A binder that lies across an exposed β-sheet has to satisfy two kinds of chemistry at once. At this site on a YhcH/YjgK/YiaL family protein from Gammaproteobacteria, the strands present aromatic and aliphatic side chains among polar ones, while the surrounding loops carry many charges. Covering the nonpolar groups is generally favorable, but a polar group that loses its water needs a new partner. No binding measurements enter this account: every structure and every outcome is a computed prediction.

Target sequence: MFKGNLSQLHLVSGLPEKIMECINSVKNILEHNAEVGTYPLLEDKAFFFIVNDHTEQLEKRRSECHQKYIDVQIILEGEETFGYSEHPFLSLDEDLFEEKDIAFSEDIINEQFVTLQSGDFIVFTAEQPHRPLIAVNAPAPVKKVVIKIDRTLVN

Starting minibinder, 64 residues: PRLFDLLTYEEQHDLAFAQRKARSRIFRFAKRQGISDRDAEAMVAVAYRMLTIQAFIEHIKKQQ

The starting design meets the target mainly through its first helix. Each candidate is compared with the baseline, meaning the best design so far, and its edits carry forward only if it comes out ahead.

The first candidate changes binder Arg2 to Asn and Gln19 to His, and it comes out behind in the prediction. Arg2, in the binder's opening loop, forms a salt bridge with target Glu35, whereas the neutral Asn only grazes target Val36. On the first helix, His19 preserves the hydrogen bond to target Thr38. The lost charge pair is a plausible cause, although neither edit is tested alone.

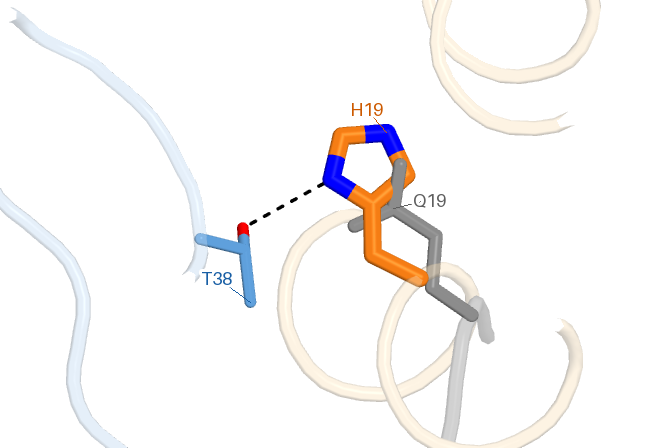
Binder Gln19 to His beside target Thr38, with the old side chain in gray, the new one in orange and the target residue in blue. Each close-up shows one of several predicted models, with close polar atoms joined by dashes; the text follows the consensus of the predictions, so the two can differ.

With Asp14 to Glu, on the binder's first helix, predicted binding is weaker. Both acids rest against target Lys100 and form a salt bridge with it. Nearby, however, binder His13 loses its packing against Lys100, and binder Phe17 leaves target Phe47. This suggests that making room for an extra methylene group disturbs the neighbors even though the charge pair survives.

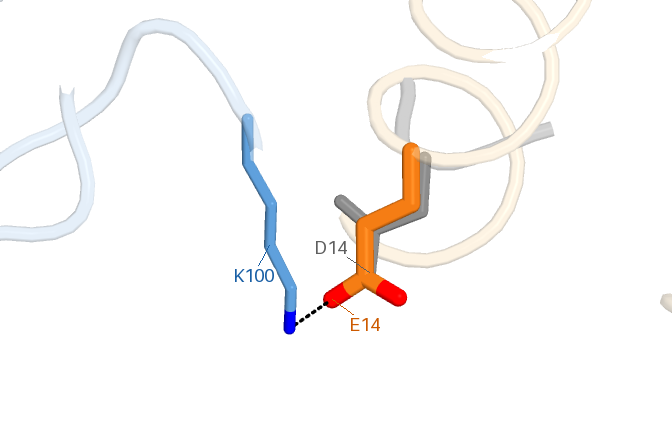
Binder Asp14 to Glu beside target Lys100.

Changing binder Gln12 to Lys is predicted to improve binding. Gln12 lies on target Phe49 and Val51. Lys keeps the Val51 contact, donates a hydrogen bond to the backbone of target Asn52 and forms a salt bridge with target Asp53. Binder Phe4 also settles onto target Val36 and Val51, while binder Tyr9 gives up some contacts. Lysine probably suits this spot because its hydrocarbon stem can cover a nonpolar residue while its charged tip reaches an acid. Lys12 joins the baseline.

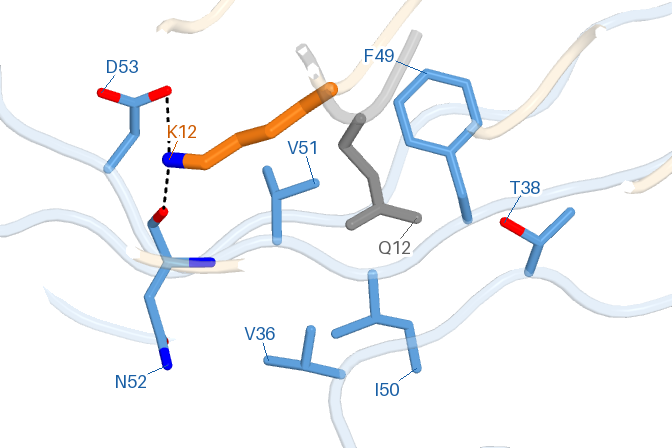
Binder Gln12 to Lys among target residues including Phe49, Val51, Asn52 and Asp53.

The next candidate combines Asp5 to Tyr with Phe17 to Val and falls far behind in the prediction. In the binder's loop, Tyr5 packs against target Val36, which Asp only brushes. Binder Phe17 sits against target Phe47, Tyr69 and Lys148, but Val touches target Lys100 and Asp101 instead. A short, β-branched side chain seems unable to reach the aromatic patch, and it is also less suited to a helix, though the loop edit may share the blame.

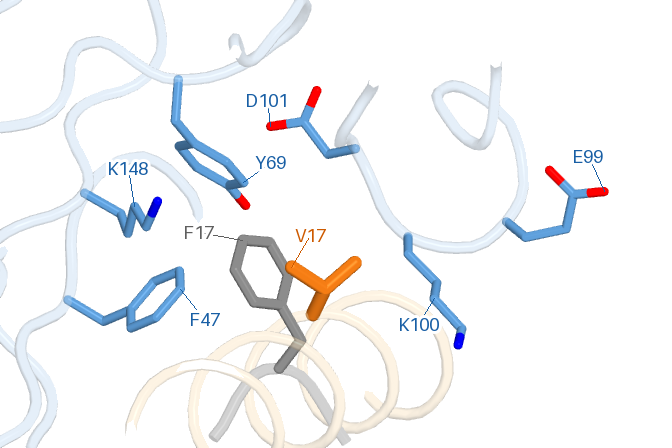
Binder Phe17 to Val among target residues including Phe47, Tyr69, Lys100, Asp101 and Lys148.

Tyr9 to Glu together with Arg20 to Val is predicted to impair binding. Binder Tyr9 nestles among target Asp53, Pro132, Leu133 and Lys144 and hydrogen bonds to Gln73. Of these partners Glu keeps only Leu133, and its new salt bridge to target Arg61 comes with a like charge nearby, target Glu64. Further along the helix, Val20 still touches target Asp44 and Phe47 but cannot reproduce arginine's hydrogen bonds to the Asp44 backbone and Tyr69. The added salt bridge apparently does not make up for these losses.

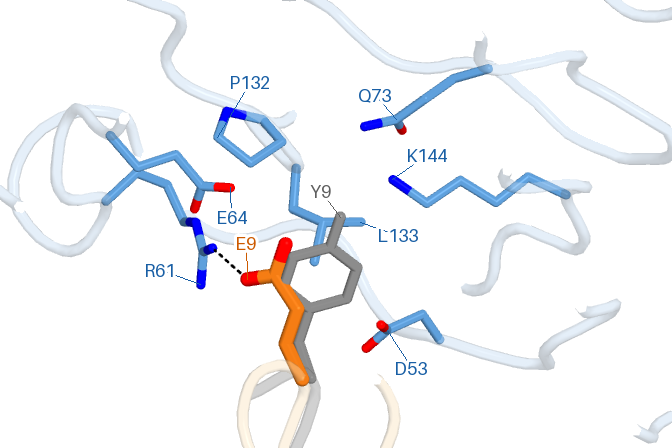
Binder Tyr9 to Glu among target residues including Arg61, Glu64, Gln73, Pro132 and Leu133.

When Asp5 to His is paired with Ala16 to His, predicted binding is much weaker. Binder His5 rests on target Asn52. Binder Ala16 fits its methyl group against target Thr38 and Phe49, and His remains on Phe49 while hydrogen bonding to Thr38. That looks reasonable locally, but binder Tyr9 loses its contacts with target Asp53, Gln73 and Lys144. One reading is that the larger residue at position 16 shifts the helix, at a cost two turns away.

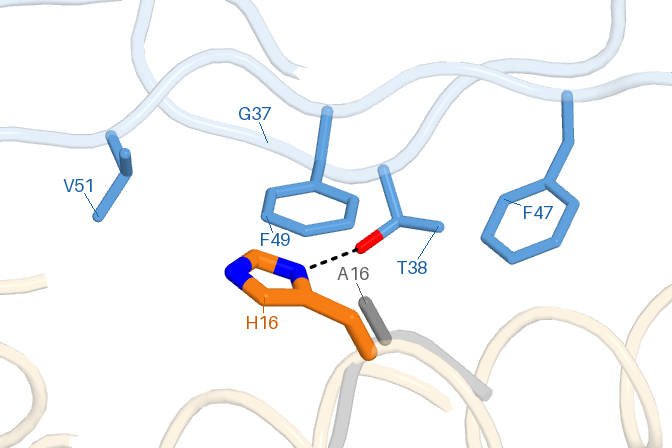
Binder Ala16 to His near target Gly37, Thr38, Phe47, Phe49 and Val51.

A candidate carrying Arg20 to Glu and Arg23 to Met comes out far behind in the prediction. Binder Glu20 retains contact with target Phe47 but loses the hydrogen bonds to target Tyr69 and the Asp44 backbone. Binder Met23 lies on target Pro40, as Arg does. Together the edits remove two positive charges and add a negative one near the target loop bearing Glu43 and Asp44, so unfavorable electrostatics is a likely contributor.

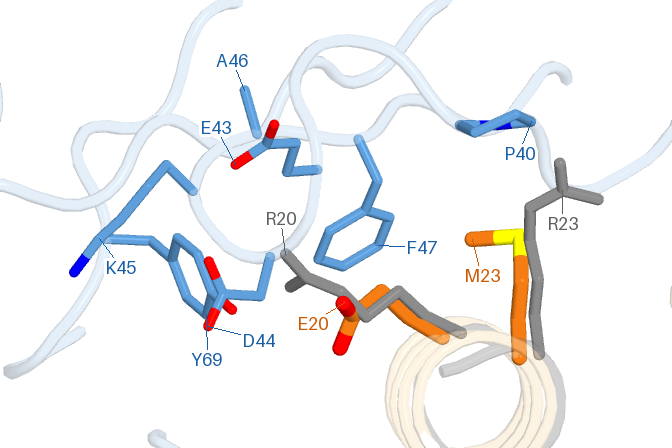
Binder Arg20 to Glu and Arg23 to Met among target residues including Pro40, Glu43, Asp44, Phe47 and Tyr69.

His13 to Tyr with Ala16 to Phe is predicted to impair binding greatly. Binder His13 hydrogen bonds to target Lys148, whereas Tyr packs against target His66, Lys100 and Ile102 and bonds to the backbone of Lys100 and Asp101. Binder Phe16 keeps target Phe49 and trades Thr38 for Val51. Once again an enlarged residue 16 accompanies the separation of binder Tyr9 from target Asp53, Gln73 and Lys144. New local contacts may be worth little if they unseat another part of the helix.

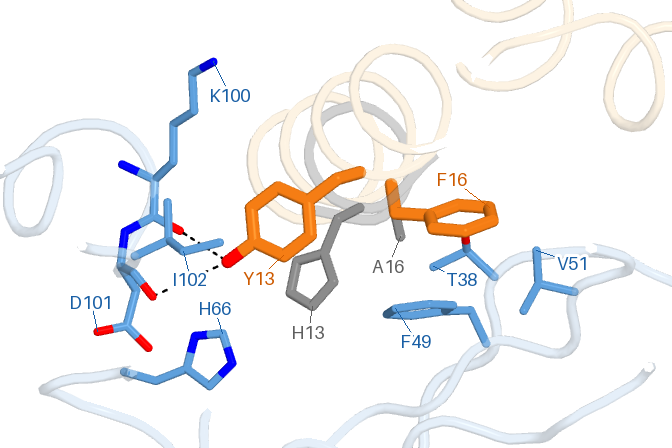
Binder His13 to Tyr and Ala16 to Phe among target residues including Thr38, Phe49, Val51, His66, Lys100 and Ile102.

Combining Glu10 to Asn with Asp14 to Glu leaves predicted binding about the same, so the baseline stands. Binder Asn10 stays on target Phe104 but loses both the attraction to target Arg61 and the repulsion from target Glu64, changes that may offset each other. Binder Glu14 keeps the salt bridge to target Lys100. The contacts do not explain why Glu14 is unfavorable alone yet tolerated here.

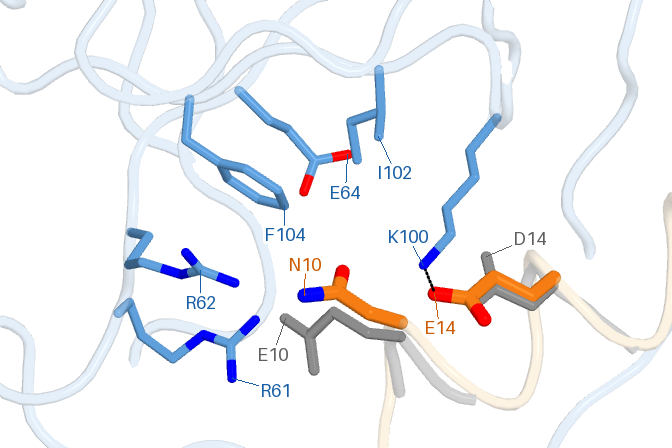
Binder Glu10 to Asn and Asp14 to Glu among target residues including Arg61, Glu64, Lys100 and Phe104.

With Glu10 to Pro and Ala16 to Met, predicted binding is far weaker. In the baseline, binder Glu10 engages target Arg61 and Phe104, and binder Ala16 lies against target Thr38 and Phe49. The candidate cannot be placed reliably on the target, so its contacts are unknown. On general grounds, proline can distort a helix because it lacks a backbone amide hydrogen, and methionine may crowd the space that alanine occupies.

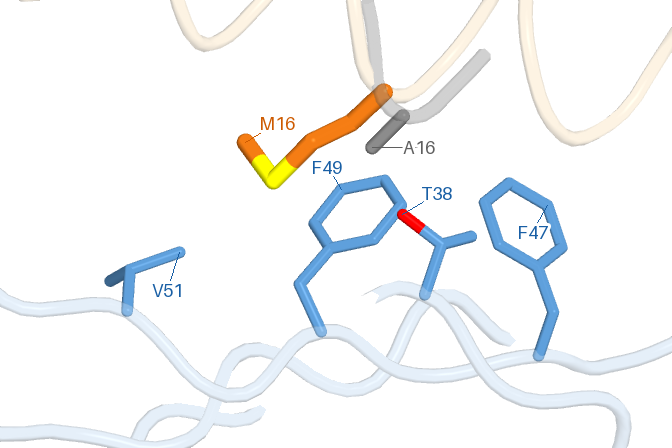
Binder Ala16 to Met with target Thr38, Phe47, Phe49 and Val51.

The pair His13 to Gln and Arg20 to His comes out ahead in the prediction. Binder Gln13 keeps the hydrogen bond to target Lys148, adds another to target Glu64 and lies against target Phe49. An amide both donates and accepts hydrogen bonds, which may suit a position between a base and an acid. Binder His20 loses the bond to target Tyr69 but still packs against target Asp44 and Phe47 and, unlike Val or Glu, bonds to the Asp44 backbone. Their separate contributions are unknown, and both edits enter the baseline.

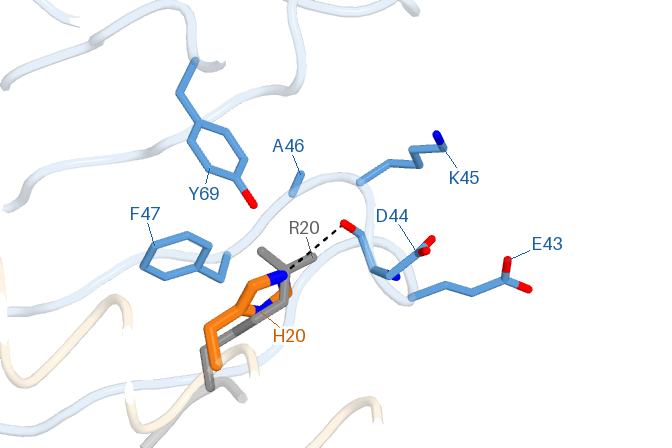
Binder Arg20 to His among target residues including Asp44, Phe47 and Tyr69.

Asp14 to His with Arg28 to Ser draws roughly level in the prediction, and neither edit is retained. Binder His14 still leans on target Lys100, without the salt bridge. Binder Arg28 only skims target Asp44, and Ser has no lasting contact. The charge pair at position 14 therefore seems dispensable, as salt bridges often are when water competes for them.

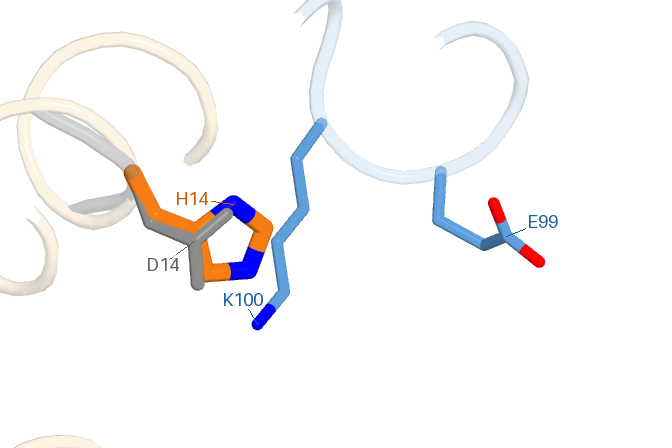
Binder Asp14 to His beside target Glu99 and Lys100.

For Gln19 to Val with Arg23 to Phe, predicted binding is much weaker. Binder Val19 touches target Thr38 but cannot make glutamine's hydrogen bond to it, and binder Ala16 also loses its packing there. Binder Phe23 remains on target Pro40. The loosened hold on Thr38 may matter, as may the removal of a positive charge near the target's acidic loop, but the paired edits leave these possibilities unresolved.

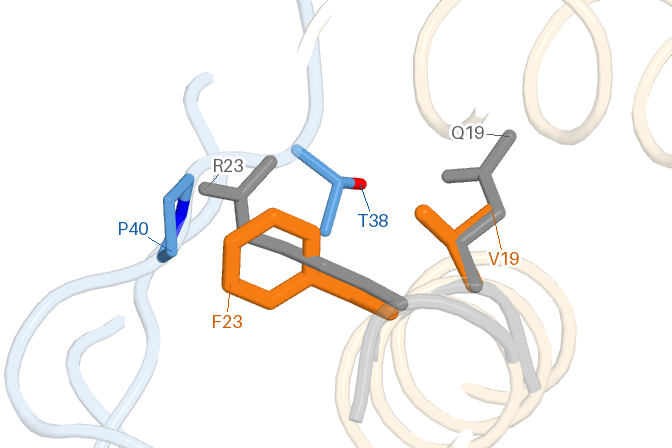
Binder Gln19 to Val and Arg23 to Phe beside target Thr38 and Pro40.

On the binder's second helix, Val44 to Ile leaves predicted binding essentially unchanged. Neither side chain is in steady contact with the target, so the added carbon presumably has little to act on. A salt bridge appears between binder Arg28 and target Asp44 without evident benefit, and the baseline keeps Val44.

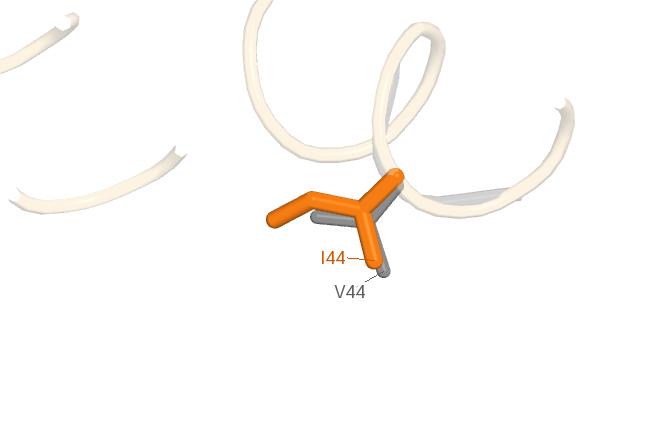
Binder Val44 to Ile, with no target residue near enough to be drawn.

Pro1 to Ile with Asp5 to Pro, both in the binder's opening loop, makes little difference to predicted binding. Position 1 has no stable partner either way, and Pro5 gives up only glancing contact with target Val36 and Asn52. Although binder Gln13 gains a hydrogen bond to target His66, the edited positions appear peripheral, and the baseline stays as it is.

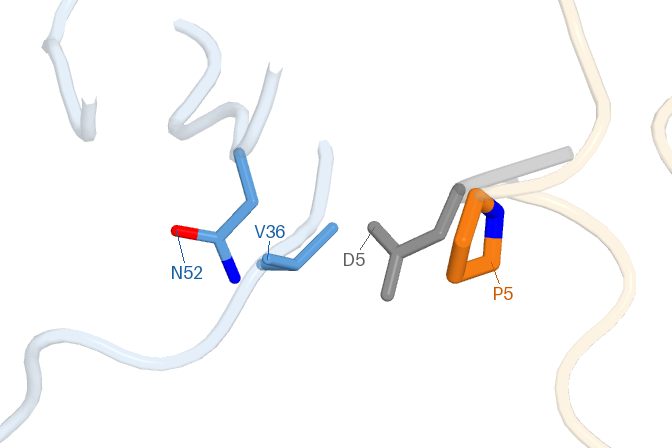
Binder Asp5 to Pro near target Val36 and Asn52.

With Phe17 to Leu and Ser24 to Val, predicted binding is stronger. Binder Leu17 lets go of target Asp101 but keeps Phe47, Tyr69 and Lys100, so it reaches the aromatic patch that Val misses. Binder Val24 packs against target Asp44, which Ser hardly reaches. Elsewhere, binder Tyr9 gains contact with target Val146, and binder Arg28 pairs with Asp44. A closer fit along the helix is a reasonable inference, though either edit could be responsible. Both are carried forward.

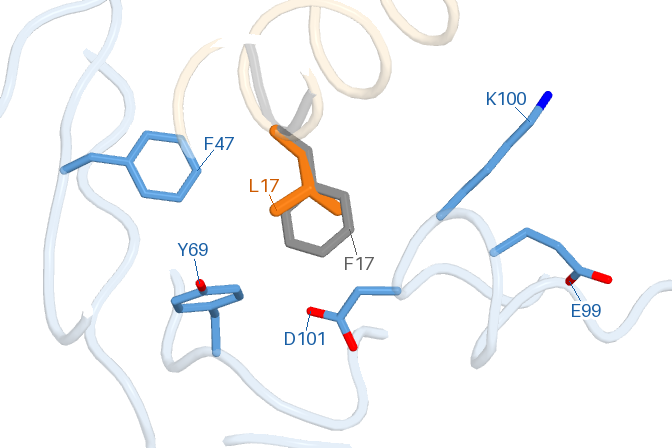
Binder Phe17 to Leu among target Phe47, Tyr69, Glu99, Lys100 and Asp101.

The candidate with Tyr9 to Trp and Tyr48 to Leu comes out about even in the prediction and is not adopted. Binder Trp9 covers target Pro132, Leu133, Lys144 and Val146, as Tyr does, while its hydrogen bond goes to target Glu64 in place of Gln73. On the binder's second helix, Leu48 largely loses tyrosine's contact with target Thr38. The surface around position 9 appears to accept either large aromatic ring.

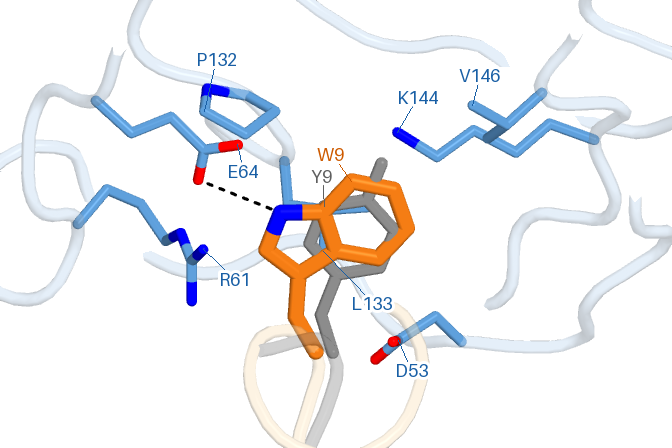
Binder Tyr9 to Trp among target residues including Glu64, Pro132, Leu133, Lys144 and Val146.

The best design overall carries Gln12 to Lys, His13 to Gln, Phe17 to Leu, Arg20 to His and Ser24 to Val. It comes out far ahead of the starting design in the prediction, and its interface is modelled with confidence.

Final sequence: PRLFDLLTYEEKQDLALAQHKARVRIFRFAKRQGISDRDAEAMVAVAYRMLTIQAFIEHIKKQQ

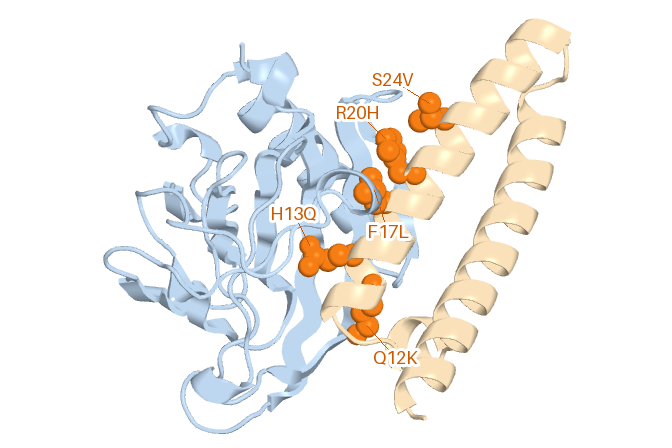
The whole final complex, with the target in pale blue, the binder in pale orange and the side chains that differ from the start as orange spheres.

For this target, the predictions favor an interface carried by the binder's first helix. They favor a large aromatic residue at position 9 against target Pro132, Leu133, Lys144 and Val146, and a lysine at 12 that reaches from target Val51 to Asp53. Position 13 appears to suit an amide between target Glu64 and Lys148, position 16 an alanine over target Thr38 and Phe49, and position 17 a hydrophobic residue, such as leucine, long enough to reach target Phe47 and Tyr69. Further along, the favored design has Gln19 bonded to target Thr38, a side chain at 20 that hydrogen bonds to the target's Asp44 backbone, Arg23 over target Pro40 and Val24 against Asp44. Among the gains, only that of Lys12 is isolated by a single edit, so the other preferences are inferred from pairs.

The predictions argue against bulk at binder position 16, a short side chain at 17, an acid at 9 or 20, proline within the contact helix, and nonpolar replacements at 19 and 23 together. Lengthening the acid at 14 brings no advantage, and the substitutions tried at 1, 28, 44 and 48 appear to matter little. Above all, they favor side chains that suit their own patch of the target while leaving the rest of the helix seated.